Ribonuclease Sa is a bacterial enzyme that cleaves RNA after guanosine. The site considered here lay almost entirely in its loops, which offered a mixture of charged and aromatic side chains, and the binder was a nanobody of 126 residues.

Target sequence: MLAAGALAVTPGWARGPAIQDVGSVALAELPSEAQTTDRLIRAGGPFPYPKDGTVFGNRERLLPIKPRGHYREYTVKTPGARDRGARRIVCGGRPPTRPETCFYTGDHYASFRRIVY

Starting nanobody: QVQLVESGGGLVQPGGSLRLSCVASGFTDDIDDYYTRGWFRQAPGKEREGLSRILISGNVKTSYSDSVKGRFTISRDNAKNTVYLQMNSLKPEDTAVYYCARGYSMSLRVSSVDYWGQGTQVTVSS

Computed backbone of the complex, before any changes:
């Protein structure tokens, strides 16, 4: 954000959808199921759900913008649920077993927090 | 071909009720808990706004905007590939075109929508 008077042209077109600071959360503060998923990601599986390890498109640009194929998604089990629930970890970078950055969502992709190790 | 077809709109007096329906066809993912359906609306001169979302499979999980929470209820009938919006205690400010939506996210942001229906008009007027 530029605060200078005559140079304040940026705010107009910066008012559109912006890449948000997603905040952060320590892995240890996440549910134990997320810690289990993190371990499986680093081991390369096996994963309990067919969608685990598939490309996450980041179509809403809620995460840092990266080339297609950068992000992969993984299910975090919800205790007592028969389905995949709403919890996910999304990781980016290569190789998938040593991702550069991972993010957690507890609300089915509605919001994310970066995982700190 | 993928389609979302809304029905149930119309004219209703303030305080009245309507139930909207949205029938989905051509989506092979309707039984997968990966996708969601939702209801959005757009009043004249305003931006389209999200009202409610629902997971299509698995345990029912829903979300609502504050503006309709308590008055509107989203529900589903997976056997008919149909999602409903029960709208109670309708007000003139609920007048809008109502759109069925499909996407991945439980959010109410327009950017989360992959497919839109054509919309159905709801008019709340004396």
């Amino acid at each position: 954000m530029l605060a200078a008077g005559a140079l304040a042209v940026t705010p107009g077109w910066a008012r559109g959808p912006a890449i948000q600071d997603v905040g952060s959360v320590a892995l240890a503060e996440l549910p134990s199921e997320a810690q289990t998923t993190d371990r499986l990601i680093r081991a390369g599986g096996p994963f309990p759900y067919p969608k685990d390890g598939t490309v996450f498109g980041n179509r809403e640009r809620l995460l840092p913008i990266k080339p297609r194929g950068h992000y992969r998604e993984y299910t975090v089990k919800t205790p007592g649920a028969r389905d995949r629930g709403a919890r996910r970890i999304v990781c980016g970078g290569r190789p998938p077993t040593r991702p550069e950055t991972c993010f957690y969502t507890g609300d089915h992709y509605a919001s994310f927090r970066r995982i700190v190790y | 071909q993928v389609q979302l077809v809304e029905s149930g709109g119309g004219l209703v007096q303030p305080g009245g009720s309507l139930r909207l329906s949205c029938v989905a066809s051509g989506f092979t993912d309707d039984i997968d808990d990966y996708y969601t359906r939702g209801w959005f609306r757009q009043a004249p001169g305003k931006e389209r706004e999200g009202l409610s979302r629902i997971l299509i499979s698995g345990n029912v999980k829903t979300s609502y905007s504050d503006s309709v929470k308590g008055r509107f209820t989203i529900s589903r009938d997976n056997a008919k590939n149909t999602v409903y919006l029960q709208m109670n205690s309708l007000k003139p400010e609920d007048t809008a075109v109502y759109y069925c939506a499909r996407g991945y996210s439980m959010s109410l942001r327009v950017s989360s929508v992959d497919y839109w229906g054509q919309g159905t008009q709801v008019t709340v007027s004396s």

All structures and binding outcomes below were computed, and none was measured experimentally. Residues are numbered sequentially along each chain, not by an antibody scheme. Each variant was made from, and compared with, the best design so far, called the working design.

## Variant 1: Y34N, S105Y and S112Y

Y34N in CDR1 and S105Y in CDR3 replaced residues that rested against target Tyr109, while S112Y altered one whose backbone hydrogen-bonded to target Glu60. The variant was predicted to bind far worse. It could not be placed reliably on the target, leaving no contacts to show which substitution was responsible.

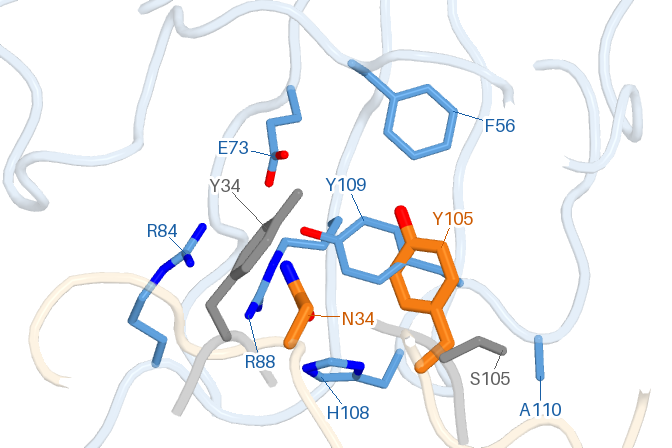
Y34N and S105Y on the earlier pose near target Phe56, His108 and Tyr109, with old side chains in gray, new ones in orange and target residues in blue. Only one of the repeated predictions is pictured each time, with dashes for its possible hydrogen bonds; the text follows the consensus of the predictions, so the two can differ.

## Variant 2: T36Q, L55I and S105Q

Before these substitutions, binder Thr36 grazed target His108, binder Leu55 in CDR2 lay against that histidine, and binder Ser105 contacted target Tyr109. The combination came out far behind in the prediction. No dependable pose emerged; the longer glutamines may have crowded the site, but their effects could not be separated from that of L55I.

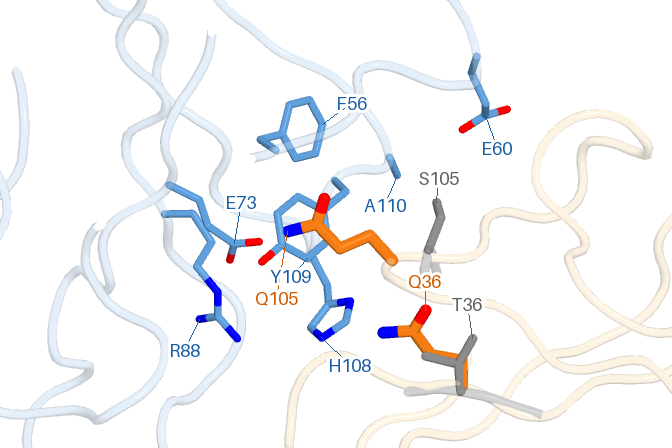
S105Q and T36Q overlaid on the earlier pose, near target Glu60, His108 and Tyr109.

## Variant 3: S105G

S105G alone removed the small CDR3 side chain beside target Tyr109. This was predicted to impair binding severely, and the binder's position became uncertain. Since glycine adds no bulk, crowding was an unlikely cause. The serine may instead have supplied a close fit or restrained a loop that glycine left too flexible.

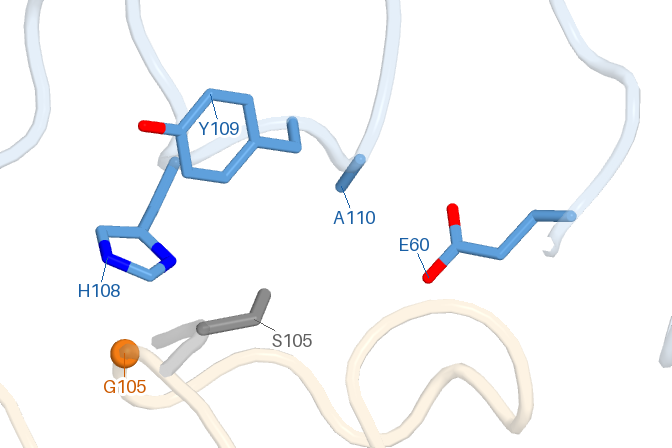
S105G with target Glu60, His108, Tyr109 and Ala110.

## Variant 4: M106S

M106S shortened a CDR3 methionine that lay against target His108 and shared a backbone-to-backbone hydrogen bond with it. The variant was a far better predicted binder and replaced the starting nanobody as the working design.

The new serine kept the backbone bond and added another hydrogen bond to the histidine. Elsewhere, binder Ser57 gained a hydrogen bond to target Asp83, and binder Tyr104 settled against target Phe56 and Tyr109. A compact hydroxyl group probably suited the polar imidazole better than a long hydrophobic chain, and may have let the loop sit closer.

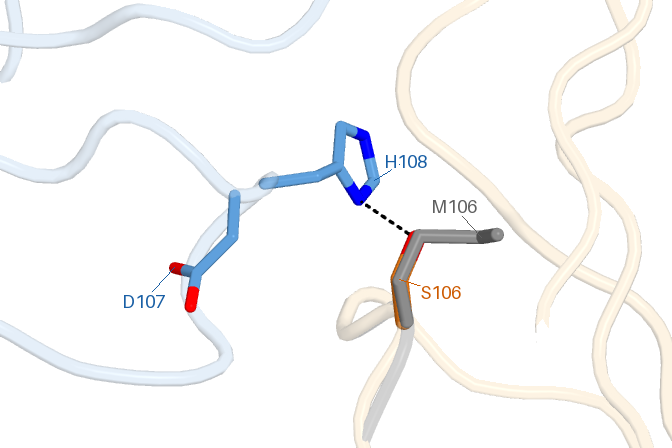
M106S beside target Asp107 and His108.

## Variant 5: D32N

D32N neutralized a CDR1 aspartate that formed a salt bridge with target Lys51. The variant was predicted to bind much worse. The asparagine held no steady contact, and the pose shifted, breaking the backbone hydrogen bonds from binder Tyr34 and Tyr104 to target His108 and the bond from binder Ser57 to target Asp83. Because the side chain's shape hardly changed, its charge had probably helped orient the nanobody.

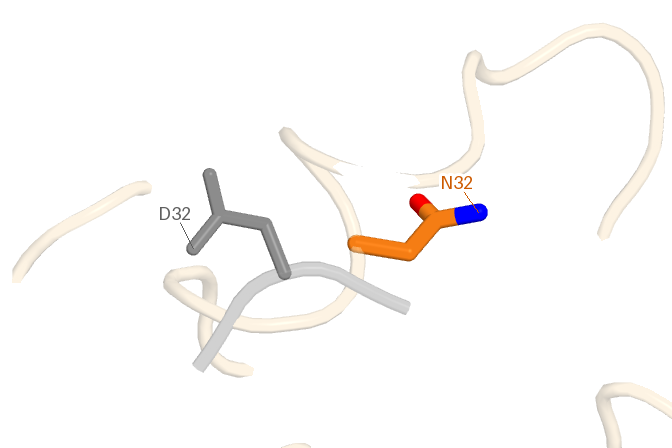
D32N with the old binder laid onto the new pose and no target residue near enough to draw.

## Variant 6: D33Q, S105H and S106Q

Binder Asp33 touched target Arg84 and hydrogen-bonded to its backbone, close to the like charge of target Asp83. Binder Ser105 now bonded to the backbone of target Tyr109, and binder Ser106 to target His108. Replacing all three was predicted to impair binding greatly, and no credible pose was found. Enlarging the two closely fitted serines may have outweighed any relief of charge repulsion.

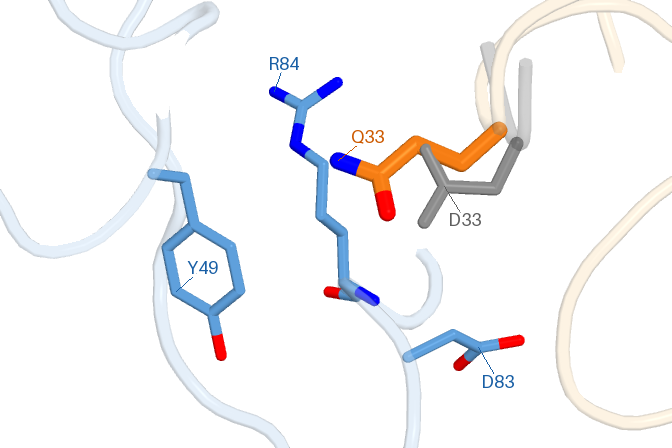
D33Q superimposed on the earlier pose, with target Tyr49, Asp83 and Arg84.

## Variant 7: T36S, Y104F and S105G

T36S trimmed a residue at the edge of target His108, and S105G removed the serine beside target Tyr109. Y104F took the hydroxyl from a CDR3 residue lying against target Phe56, Arg59 and Tyr109. The result was a much poorer predicted binder, with no settled placement. S105G had already been damaging alone and might have sufficed here, so little could be inferred about the other substitutions.

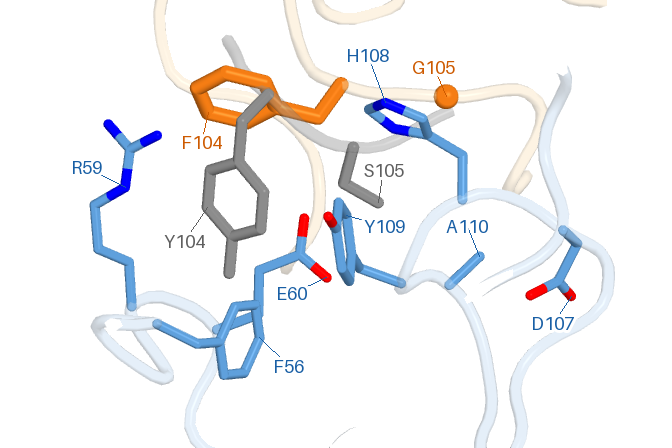
Y104F and S105G among target Phe56, Arg59, His108 and Tyr109.

## Variant 8: D33K, Y104N and S106I

D33K reversed the charge beside target Asp83 and Arg84, Y104N removed the ring against target Phe56, Arg59 and Tyr109, and S106I replaced the hydroxyl bonded to target His108. Together they came out far behind in the prediction. The pose was too uncertain to interpret, although losing aromatic packing and a polar bond at once was a plausible cause.

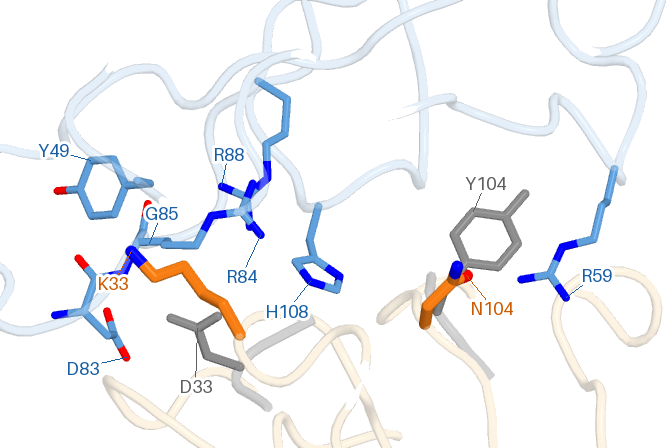
Y104N and D33K on the earlier pose, near target Arg59, Asp83, Arg84 and His108.

## Variant 9: D33L, L55F and G58Q

D33L made the contact with target Arg84 nonpolar. In CDR2, L55F enlarged the residue against target His108, and G58Q added a side chain where glycine had brushed target Asp83. This variant was predicted to bind far worse and lacked a reliable pose. Lost polarity or added bulk could each have contributed.

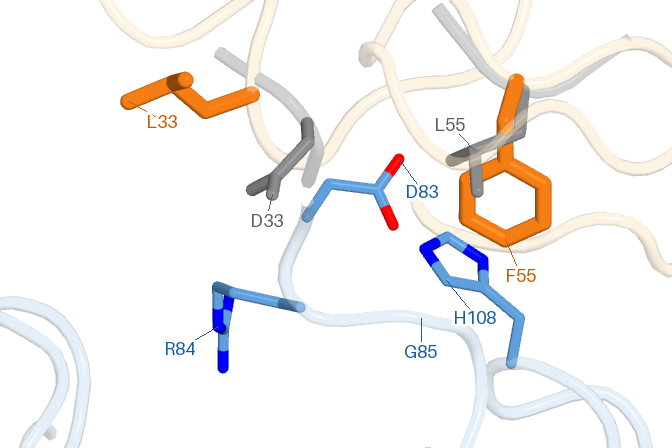
D33L and L55F overlaid on the earlier pose, with target Asp83, Arg84, Gly85 and His108.

## Variant 10: S111E

S111E replaced a CDR3 serine that touched and hydrogen-bonded to target Glu60. The substitution was predicted to impair binding. The new glutamate still touched that residue but lost the bond, and pairing two acids was probably unfavorable. Target Glu60 gained packing with binder Tyr104 and hydrogen bonds from binder Ser105 and Ser107, apparently without full compensation, while Ser105 released the backbone of target Tyr109.

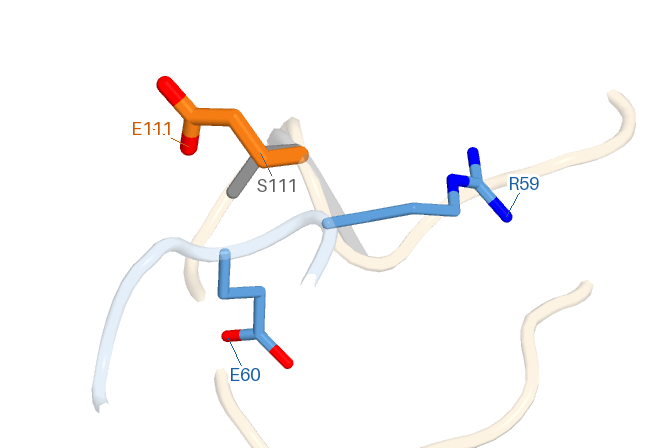
S111E near target Arg59 and Glu60, with the old binder laid onto the new pose.

## Variant 11: L55S, N59Y and R109W

In CDR2, Leu55 contacted target His108, and Asn59 met target Asp83 through packing and a backbone hydrogen bond. In CDR3, Arg109 formed a salt bridge with target Glu60, leaned on target Leu62 and bonded to the backbone of target Ala110. Substituting all three gave a far poorer predicted binder that could not be positioned with confidence. Tryptophan cannot reproduce the salt bridge, but that loss was not tested alone.

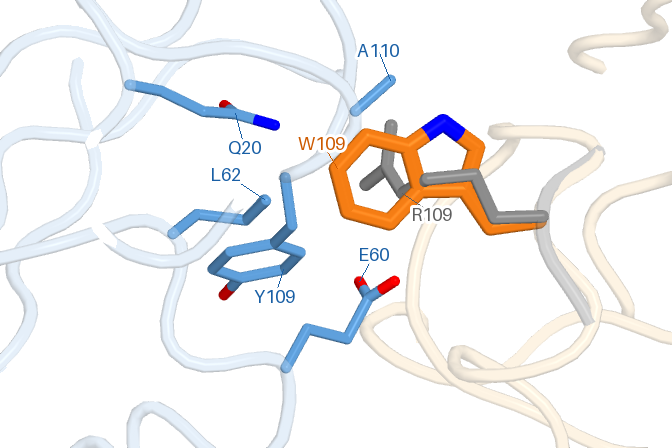
R109W on the earlier pose, near target Glu60, Leu62 and Ala110.

## Variant 12: I56D, V60T and K61Y

These substitutions all lay in CDR2, where Ile56 and Val60 had no lasting contact with the target and Lys61 touched target Ala86. The variant came out ahead in the prediction, and all three joined M106S in the working design.

Binder Asp56 still made no steady contact. Binder Thr60 hydrogen-bonded to target Asp83 and lay against target Gly85, while binder Tyr61 covered target Ala86 and Asp107. Binder Leu55 also reached target Gly85. Binder Asp33 moved from target Asp83 toward target Lys51, giving up its packing against target Arg84 and its bond to that residue's backbone. The added hydroxyl, broader ring and reduced repulsion may all have helped.

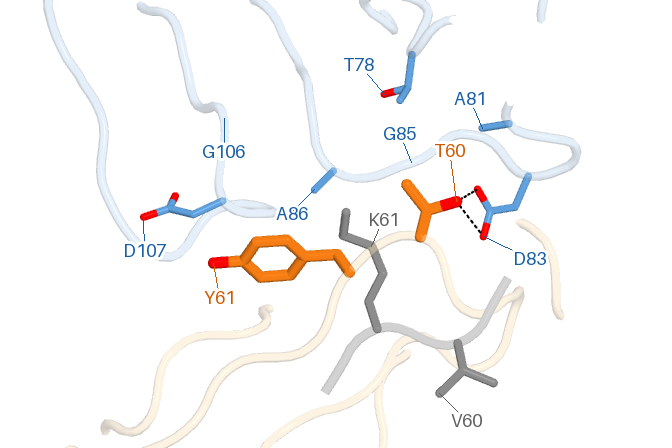
K61Y and V60T with target Asp83, Gly85, Ala86 and Asp107.

## Variant 13: Y61S, S106A and S112G

Y61S removed the ring over target Ala86 and Asp107, S106A deleted the hydroxyl bonded to target His108, and S112G altered the residue whose backbone bonded to target Glu60. The variant was predicted to bind worse.

Binder Ser61 had no stable contact, Ala106 kept only its backbone bond, and Gly112 merely skimmed its former partner. Binder Thr60 also lost its bond to target Asp83. New contacts from binder Tyr34 and Thr36 around target His108 apparently did not offset these losses, whose individual costs remained unknown.

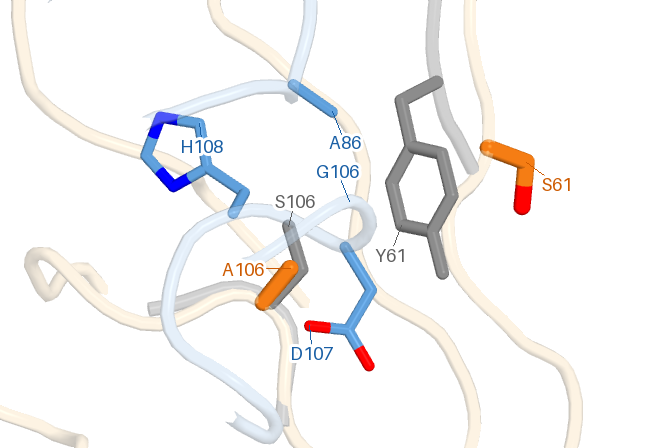
S106A and Y61S with target Ala86, Gly106, Asp107 and His108.

## Variant 14: Y34R

Y34R replaced a CDR1 tyrosine that by now hydrogen-bonded to target Thr54. Predicted binding was essentially unchanged, and the tyrosine was retained. The arginine contacted target Lys51 and Glu73, while binder Asp33 lost its packing against that lysine. The new contacts may have been balanced by the missing hydrogen bond and repulsion between arginine and lysine.

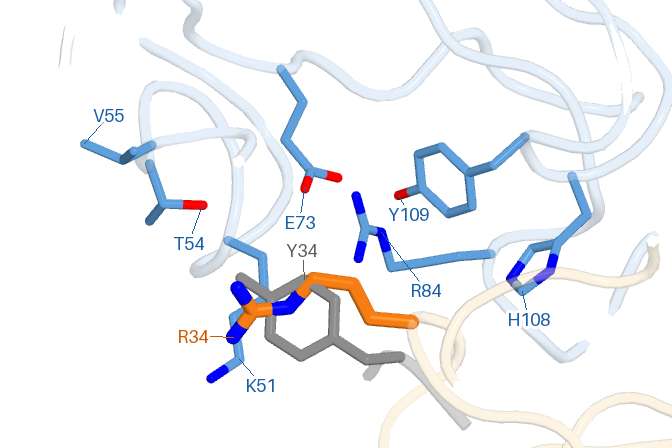
Y34R among target Lys51, Thr54 and Glu73.

## Variant 15: Y104T

Y104T removed the ring against target Phe56, Arg59 and Tyr109, at a position whose backbone bonded to target His108. The variant came out about level in the prediction and was not carried forward.

The threonine made only glancing contacts, and binder Ser112 lost its bond to target Glu60. Binder Asp33, however, left target Lys51, regained its earlier contacts with target Arg84 and formed a backbone bond to target His108. This rearrangement may have compensated for the ring.

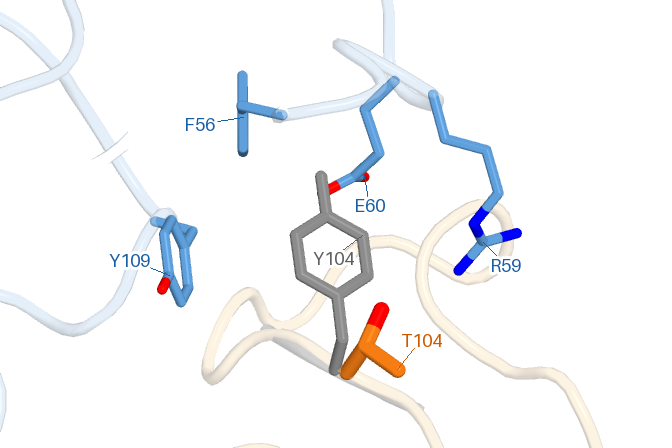
Y104T with target Phe56, Arg59, Glu60 and Tyr109.

## The resulting design and the target's preferences

The best design was variant 12, carrying I56D, V60T, K61Y and M106S. It was predicted to bind far better than the starting nanobody, with moderate confidence in the modelled interface.

Final sequence: QVQLVESGGGLVQPGGSLRLSCVASGFTDDIDDYYTRGWFRQAPGKEREGLSRILDSGNTYTSYSDSVKGRFTISRDNAKNTVYLQMNSLKPEDTAVYYCARGYSSSLRVSSVDYWGQGTQVTVSS

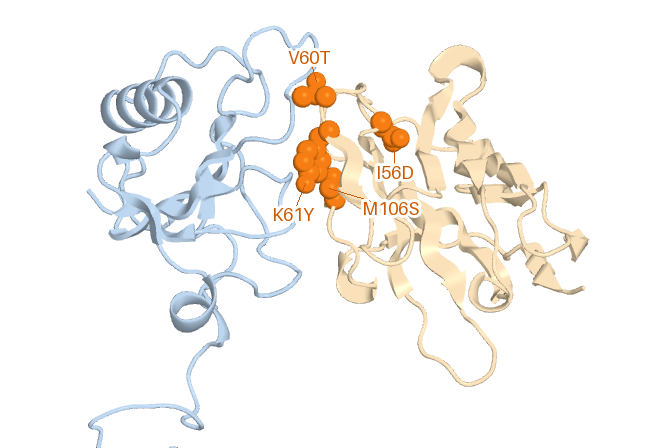
The final complex, with the target in pale blue, the binder in pale orange and side chains differing from the start as orange spheres.

The predictions favored small polar residues where CDR3 met target His108 and Tyr109. Serine at binder position 106 gave the clearest gain, and serine at 105 was strongly preferred to glycine. Binder Arg109, Ser111 and the Ser112 backbone engaged target Glu60, while binder Asp114 paired with target Arg59. In CDR2, Leu55 lay against target Gly85 and His108, and a hydroxyl at 60 and an aromatic ring at 61 were favored as a set with Asp56. In CDR1, an acid at 32 mattered when tested, although its salt bridge was not among the final contacts.

The predictions argued against neutralizing binder Asp32, placing glycine at binder position 105, or setting an acid at 111 beside target Glu60. Bulky replacements at binder positions 105 and 106 also fared badly, though only in combinations. Binder positions 34 and 104 were more permissive in the final design, accepting arginine and threonine respectively with little change in predicted binding.